Interviewer: The target is DNA polymerase V, or possibly one domain of it: MPRRYEIHIAFRDSIKIAANGRRTVATVDFVAALSKYNHEFTLAEANCWIENYQHSFRDISTEEGERRTFRLYNPNNGGF

The starting binder is a nanobody, numbered sequentially rather than by an antibody scheme: QVQLVESGGGLVQAGGSLRLSCAASGFTSSDLRFRWYRQAPGKEREWVAAINSRTGYTYYADSVKGRFTISRDNAKNTVYLQMNSLKPEDTAVYYCNVISFDDDDDVEHYWGQGTQVTVSA

Here is the predicted structure of the unmutated complex.
């Protein structure tokens, strides 16, 4: 079974939606979701995956370190 | 006009080194994600490395970790890929890719034309 399906599902499950429709993912929430699928990612590995596979999510974090926050930008204009 | 220009490719013996450059011009955003991809003949394009221009964080594919280093010249929008301990399986066209996030919540993708890297046994 391809592990990529479970990683993408965990990412989708970690998306939070604010009242104004803004969608964000915190790395800590993504790691927690991955663990539910028996994928034990470090924060660094999770951030690496987001940067590689989630091209419409921008790192909007205001603090340094591995605990990042990513926000969805308009995917229809930025997709391949 | 947005442009990405790769350079530094060539022919090198196994175990050797090359340094690729990606010069970016025409971008108005300061939040750029620089990425290197490569494509060998008959294979799918694969991700190699990335650097986030705002945070400075770097990311690597497992196949190149410890051998390749991505870096950025803070004085210009130029990104480098230092490639050490080259193997024949590193032979590919290397592409620079940029993801640009703008103030209107849009994301745009740009690709360079590529530079050939050939590693002889």
């Amino acid at each position: 079974m391809p592990r990529r399906y479970e990683i993408h599902i965990a990412f989708r499950d970690s998306i939070k939606i604010a009242a104004n429709g803004r969608r964000t993912v915190a790395t800590v929430d993504f790691v927690a979701a991955l663990s539910k699928y028996n994928h034990e990612f470090t924060l660094a590995e999770a951030n690496c995956w987001i940067e590689n596979y989630q091209h419409s999510f921008r790192d909007i974090s205001t603090e340094e370190g591995e605990r990042r926050t990513f926000r969805l930008y308009n995917p229809n204009n930025g997709g391949f | 006009q947005v442009q990405l220009v790769e350079s530094g490719g060539g022919l090198v013996q196994a175990g050797g080194s090359l340094r690729l450059s990606c010069a970016a011009s025409g971008f108005t955003s300061s939040d750029l994600r620089f990425r290197w991809y490569r494509q060998a003949p008959g294979k799918e394009r694969e991700w190699v490395a990335a650097i986030n221009s705002r945070t400075g964080y770097t990311y690597y594919a497992d196949s190149v970790k410890g051998r390749f280093t991505i870096s950025r010249d803070n004085a210009k929008n130029t990104v480098y890929l230092q490639m050490n301990s080259l193997k024949p399986e590193d032979t590919a066209v290397y592409y620079c890719n940029v993801i640009s996030f703008d103030d209107d919540d849009d994301v745009e993708h740009y690709w360079g034309q590529g530079t050939q890297v050939t590693v002889s046994a």

Where do they meet?

Designer: The target offers a helix around E51, a stretch from H55 to S61, and a strand and loop from R71 to N76. All three binder CDRs take part, along with framework W47. Structures and the effects of each mutation are computed predictions, not measurements. Each step modifies the incumbent, the best design so far.

Interviewer: In CDR3, binder F101 lies against target S56, F57, R58 and Y73. Does F101M improve complementarity?

Designer: No, predicted binding worsens sharply, and no reliable pose emerges. Flexible methionine probably cannot replace a flat ring here.

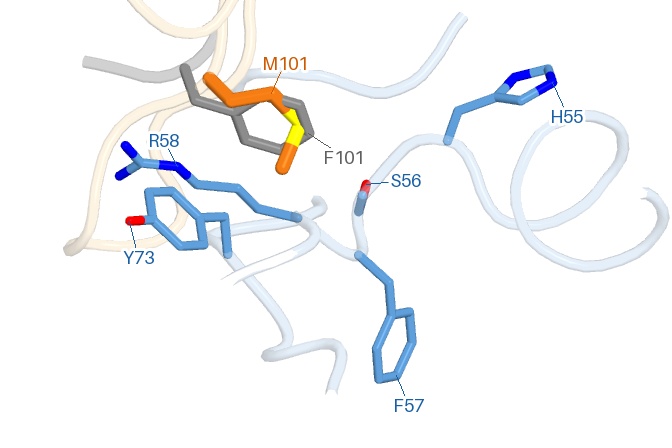
F101M overlaid on the incumbent's pose near target F57, R58 and Y73, with old side chains gray, new ones orange and target residues blue. Here and below, any dashes link polar atoms that lie close in one sampled model; some don't hold up in repeat predictions, and the text doesn't count them.

Interviewer: Would Y59V/F101L/D102N be preferred? Besides position 101, it changes CDR2's Y59, which covers target N47, C48 and E51, and D102, which grazes target Y73.

Designer: No, the incumbent is predicted to bind far better. The variant's placement is uncertain. Losing two aromatic rings is a plausible cause, though the mutations cannot be separated.

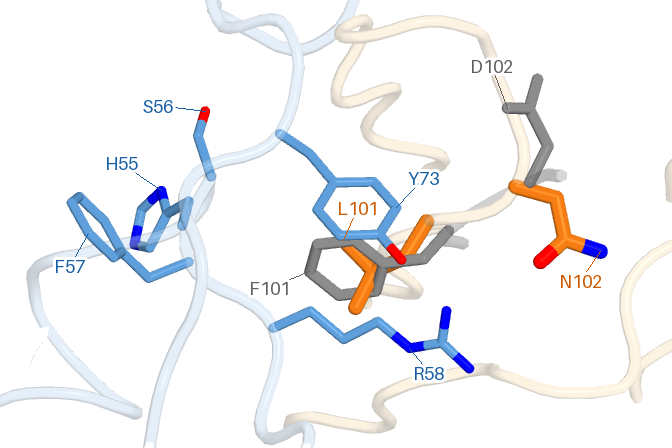
F101L/D102N overlaid on the incumbent's pose near target R58 and Y73.

Interviewer: Binder R33 and R54 form salt bridges with target E51 and D59 respectively, and binder R35 hydrogen-bonds to target H55. How does R33Y/R35L/R54I alter recognition?

Designer: Predicted recognition worsens greatly, leaving no dependable pose. Removing the partners of two target acids may explain it.

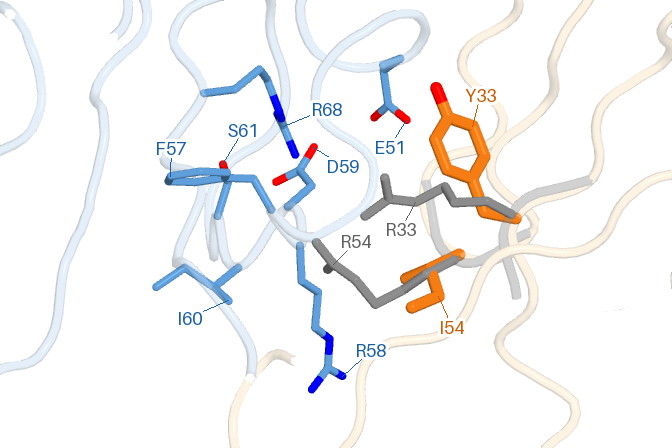
R33Y/R54I overlaid on the incumbent's pose near target E51 and D59.

Interviewer: CDR3's V107 rests on target S56 and Y73. Does V107Y improve the fit?

Designer: Yes, predicted binding improves, making this the incumbent. Tyrosine keeps those contacts, reaches target N74 and P75, and forms backbone hydrogen bonds with N74 and N76. Binder E108 also gains a hydrogen bond to target N76. The larger ring seems to seat CDR3 against this loop.

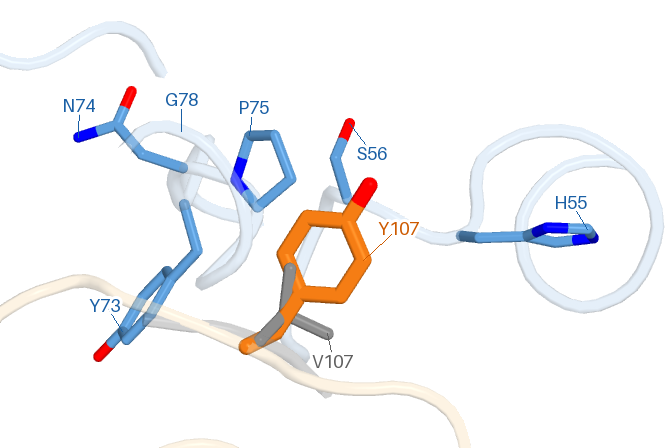
V107Y beside target S56, Y73, N74 and P75.

Interviewer: Would R35K/I99F/Y107N be preferred? It replaces that tyrosine and two binder residues touching target H55.

Designer: No, the predictions strongly favor the incumbent and cannot place the variant confidently. Lost packing at 107 or crowding around target H55 could be responsible.

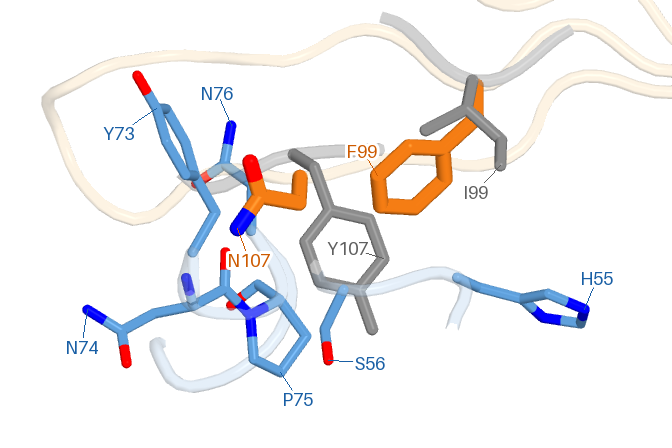
I99F/Y107N overlaid on the incumbent's pose near target H55 and Y73.

Interviewer: How does R35T/T55I/D102S alter recognition? Binder R35 bonds to target H55, binder T55 skims target D59 and R68, and D102 skims target R58, Y73 and N76.

Designer: Predicted recognition worsens. The other two positions remain marginal, while T35 has no stable contact. Threonine is probably too short, although that mutation is not isolated.

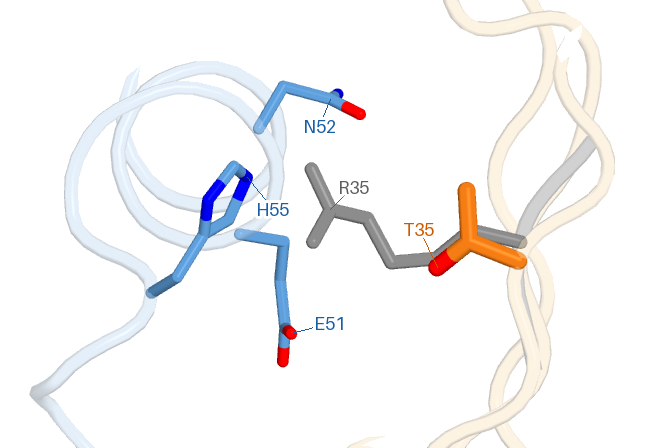
R35T near target E51, N52 and H55.

Interviewer: Binder D31 pairs with target R58, and binder D105 with target R22 and R71. Does D31N/D105S improve complementarity?

Designer: No, predicted binding falls steeply. N31 still hydrogen-bonds to target R58, and S105 keeps the backbone bond to target N74, but the salt bridges vanish and binder F101 loses target F57. Despite new hydrogen bonds elsewhere, these arginines appear to want negative partners.

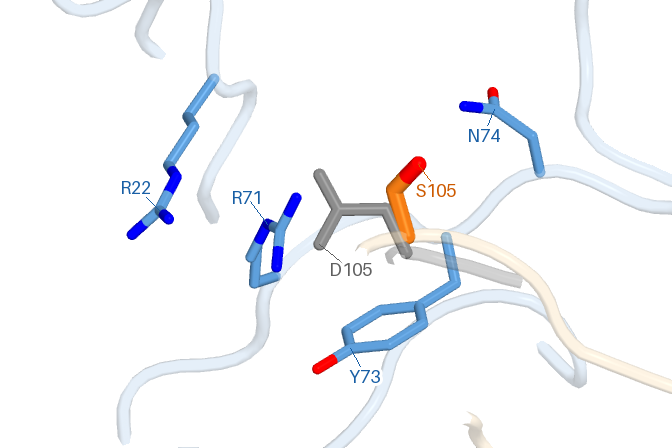
D105S near target R22, R71 and N74.

Interviewer: Would D106G/Y107A/E108P be preferred? Binder D106 and E108 both touch target N76, flanking the tyrosine that lies along that loop.

Designer: No, the incumbent is expected to bind better. G106 makes only glancing contact, A107 retains just the backbone bond to target N74, and P108 meets target G78. Binder D105 also loses target R22, suggesting a looser CDR3.

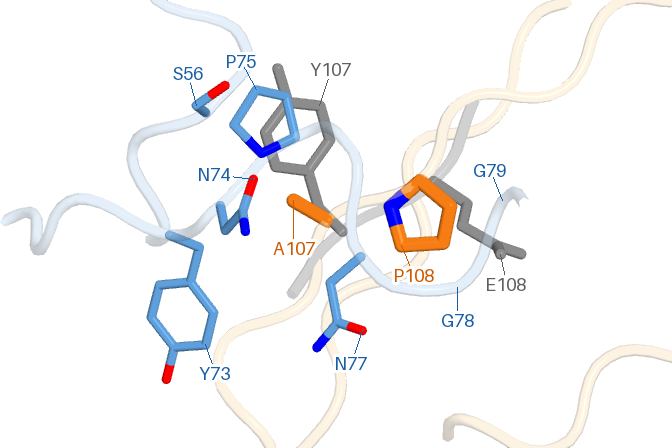
Y107A/E108P near target Y73, N74, P75 and G78.

Interviewer: How does R33F/D102P/E108G alter recognition? Binder R33 holds target E51 and the F57 backbone, D102 is peripheral, and E108 bonds to target N76.

Designer: Predicted recognition is much worse, with no trustworthy pose. Phenylalanine cannot form the salt bridge, and proline may distort CDR3; either could contribute.

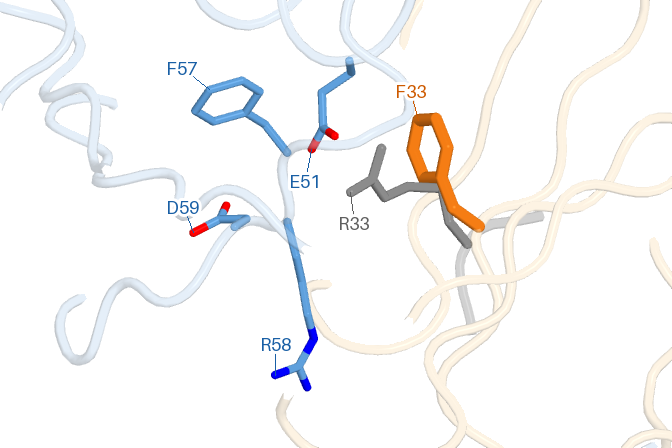
R33F overlaid on the incumbent's pose near target E51 and F57.

Interviewer: Does Y59A/D106I/Y107F improve complementarity? Binder Y59 sits on the target helix, and the other two on the loop around target N74 and N76.

Designer: No, modelled binding drops heavily and the pose is unresolved. I suspect the loss of helix packing, since phenylalanine preserves the ring at 107, but the step cannot establish that.

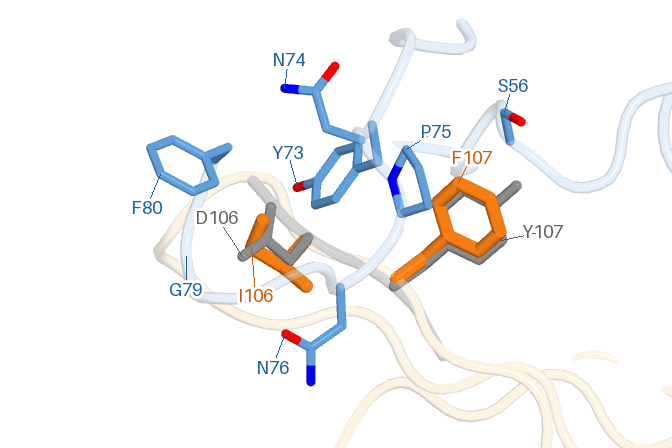
D106I/Y107F overlaid on the incumbent's pose near target Y73 and N76.

Interviewer: Binder F101 now contacts target F57, R58 and Y73. Would F101E be preferred?

Designer: No, the incumbent is predicted to bind far better, and the variant finds no convincing pose. Even beside an arginine, charge apparently cannot substitute for ring packing.

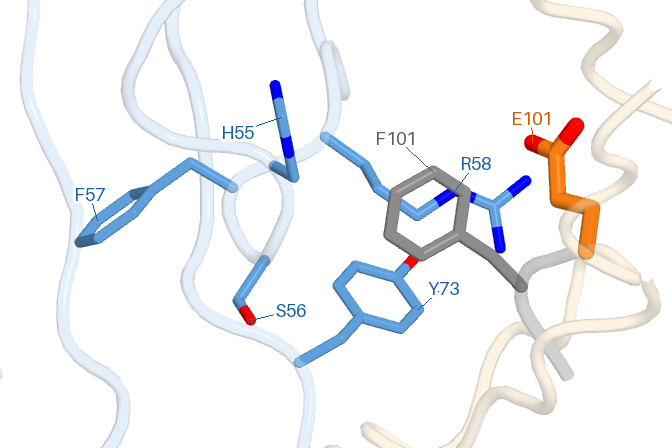
F101E near target F57, R58 and Y73.

Interviewer: How does F101Y, at the same spot, alter recognition?

Designer: Predicted recognition is essentially unchanged, so the incumbent stays. Tyrosine keeps target R58 and Y73 and trades F57 packing for a hydrogen bond to the target's H55 backbone. Retaining the ring seems to be what counts.

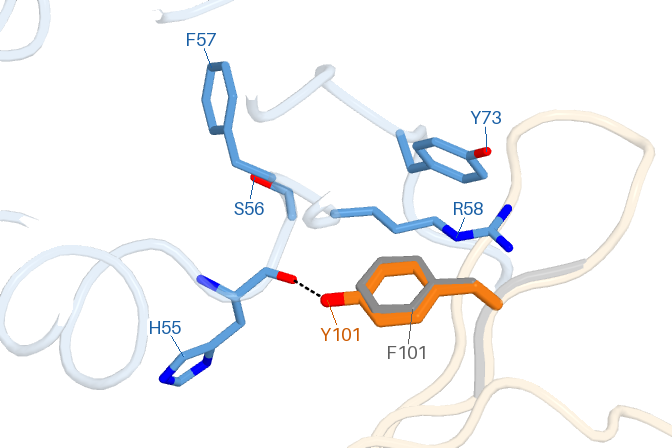
F101Y near target H55, R58 and Y73.

Interviewer: Binder D105 bridges target R22 and R71, while D106 leans on target N76. Does D105E/D106T improve the fit?

Designer: Yes, predicted binding improves, and both mutations join the incumbent. The contacts are the same, so they do not explain the gain. Glutamate's extra reach or one fewer charge in an acidic CDR3 might help.

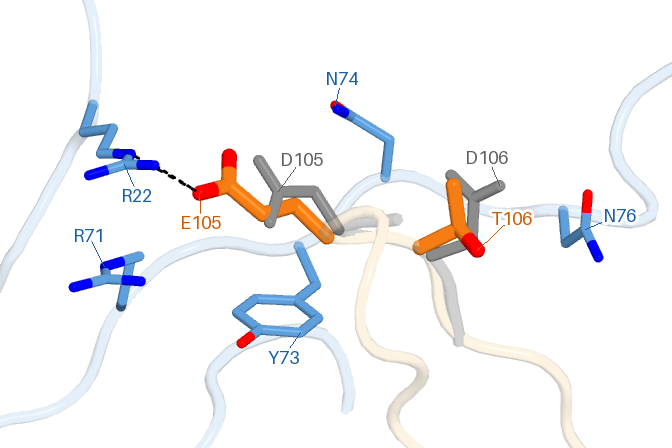
D105E/D106T near target R22, R71 and N76.

Interviewer: Would E105D/Y107A be preferred? It shortens the acid facing target R22 and R71 and removes the ring on target S56, Y73, N74 and P75.

Designer: No, the incumbent is predicted to bind much better. Salt bridges and backbone bonds survive, but the packing at 107 disappears. That is the likelier cause, though the reversal at 105 may contribute.

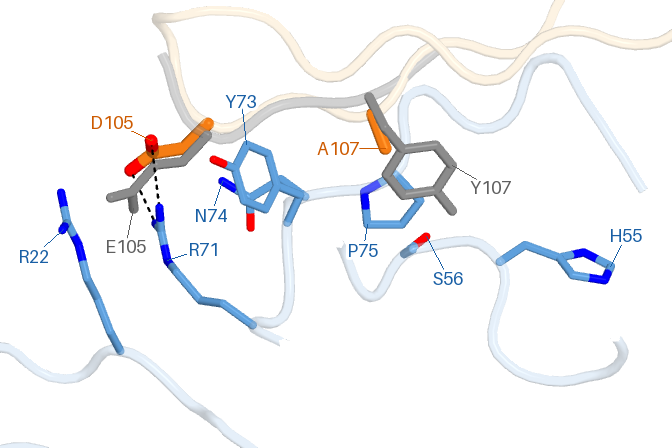
E105D/Y107A near target R22, R71, Y73 and P75.

Interviewer: Binder D102 only brushes target Y73 and N76. How does D102E alter recognition?

Designer: Predicted recognition worsens. E102 makes no lasting contact, and binder E105 loses its bridge to target R71, although binder D104 picks up target R22. A peripheral residue may still shape the loop.

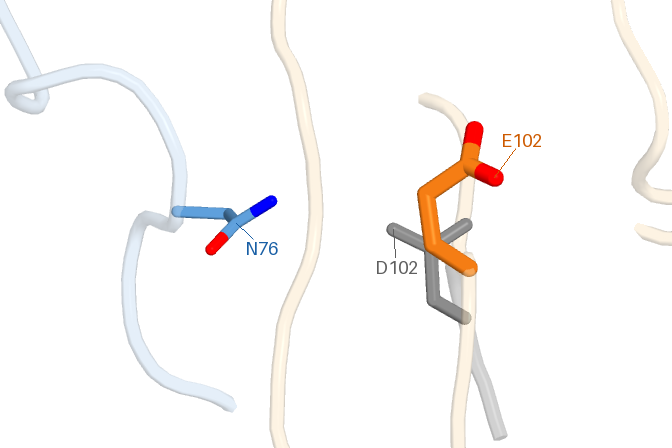
D102E near target N76.

Interviewer: Binder Y57 touches target R68 and bonds to the G65 backbone, F101 sits by target R58, and E108 bonds to target N76. Does Y57L/F101Y/E108G improve complementarity?

Designer: Yes, predicted binding improves, and all three carry forward. L57 keeps target R68, Y101 bonds to the target's H55 backbone, and G108 hardly contacts target N76. Binder Y107 adds packing on target H55 and a hydrogen bond to S56. Glycine may let CDR3 settle, but no single mutation earns the credit.

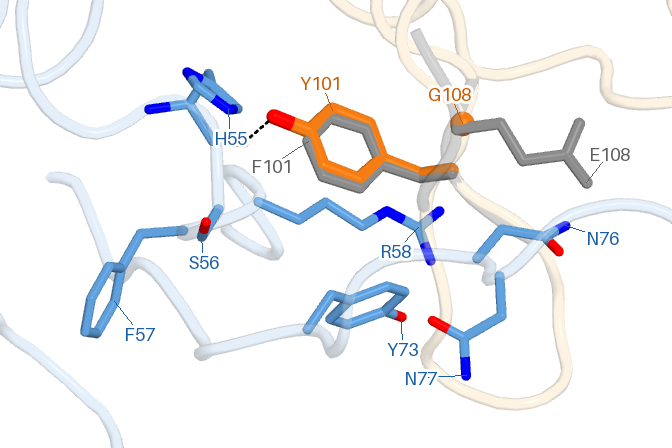
F101Y/E108G near target H55, R58, Y73 and N76.

Interviewer: Which design is best overall?

Designer: That one, Y57L/F101Y/D105E/D106T/V107Y/E108G, with a confidently modelled interface and far better predicted binding than the start: QVQLVESGGGLVQAGGSLRLSCAASGFTSSDLRFRWYRQAPGKEREWVAAINSRTGLTYYADSVKGRFTISRDNAKNTVYLQMNSLKPEDTAVYYCNVISYDDDETYGHYWGQGTQVTVSA

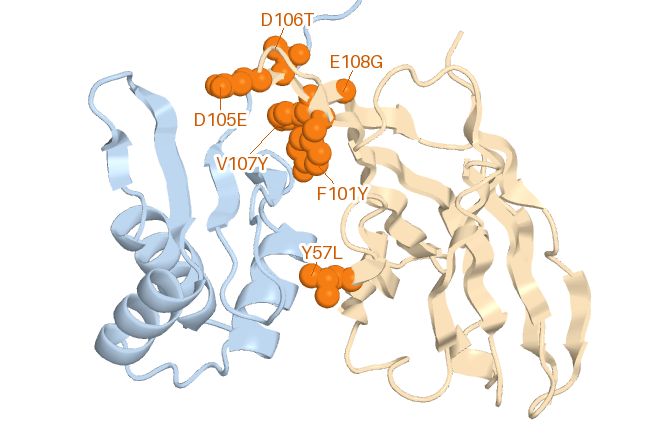
The final complex, with the target pale blue, the binder pale orange and mutated side chains as orange spheres.

Interviewer: What does this target want from a binder?

Designer: The predictions favor aromatic rings on either side of the CDR3 tip: phenylalanine or tyrosine at 101 against target R58 and Y73, and tyrosine at 107, with backbone bonds to the target's N74 loop. Grouped mutations suggest, less firmly, keeping acids at binder 31 and 105 for the target's arginines, arginines at 33 and 54 for its acids, R35 for its reach, and Y59 on the helix. Binder positions 57, 106 and 108 can accommodate change. The predictions disfavor non-aromatic residues at 101, small ones at 107, lengthening D102 to glutamate, and neutralising the salt bridges.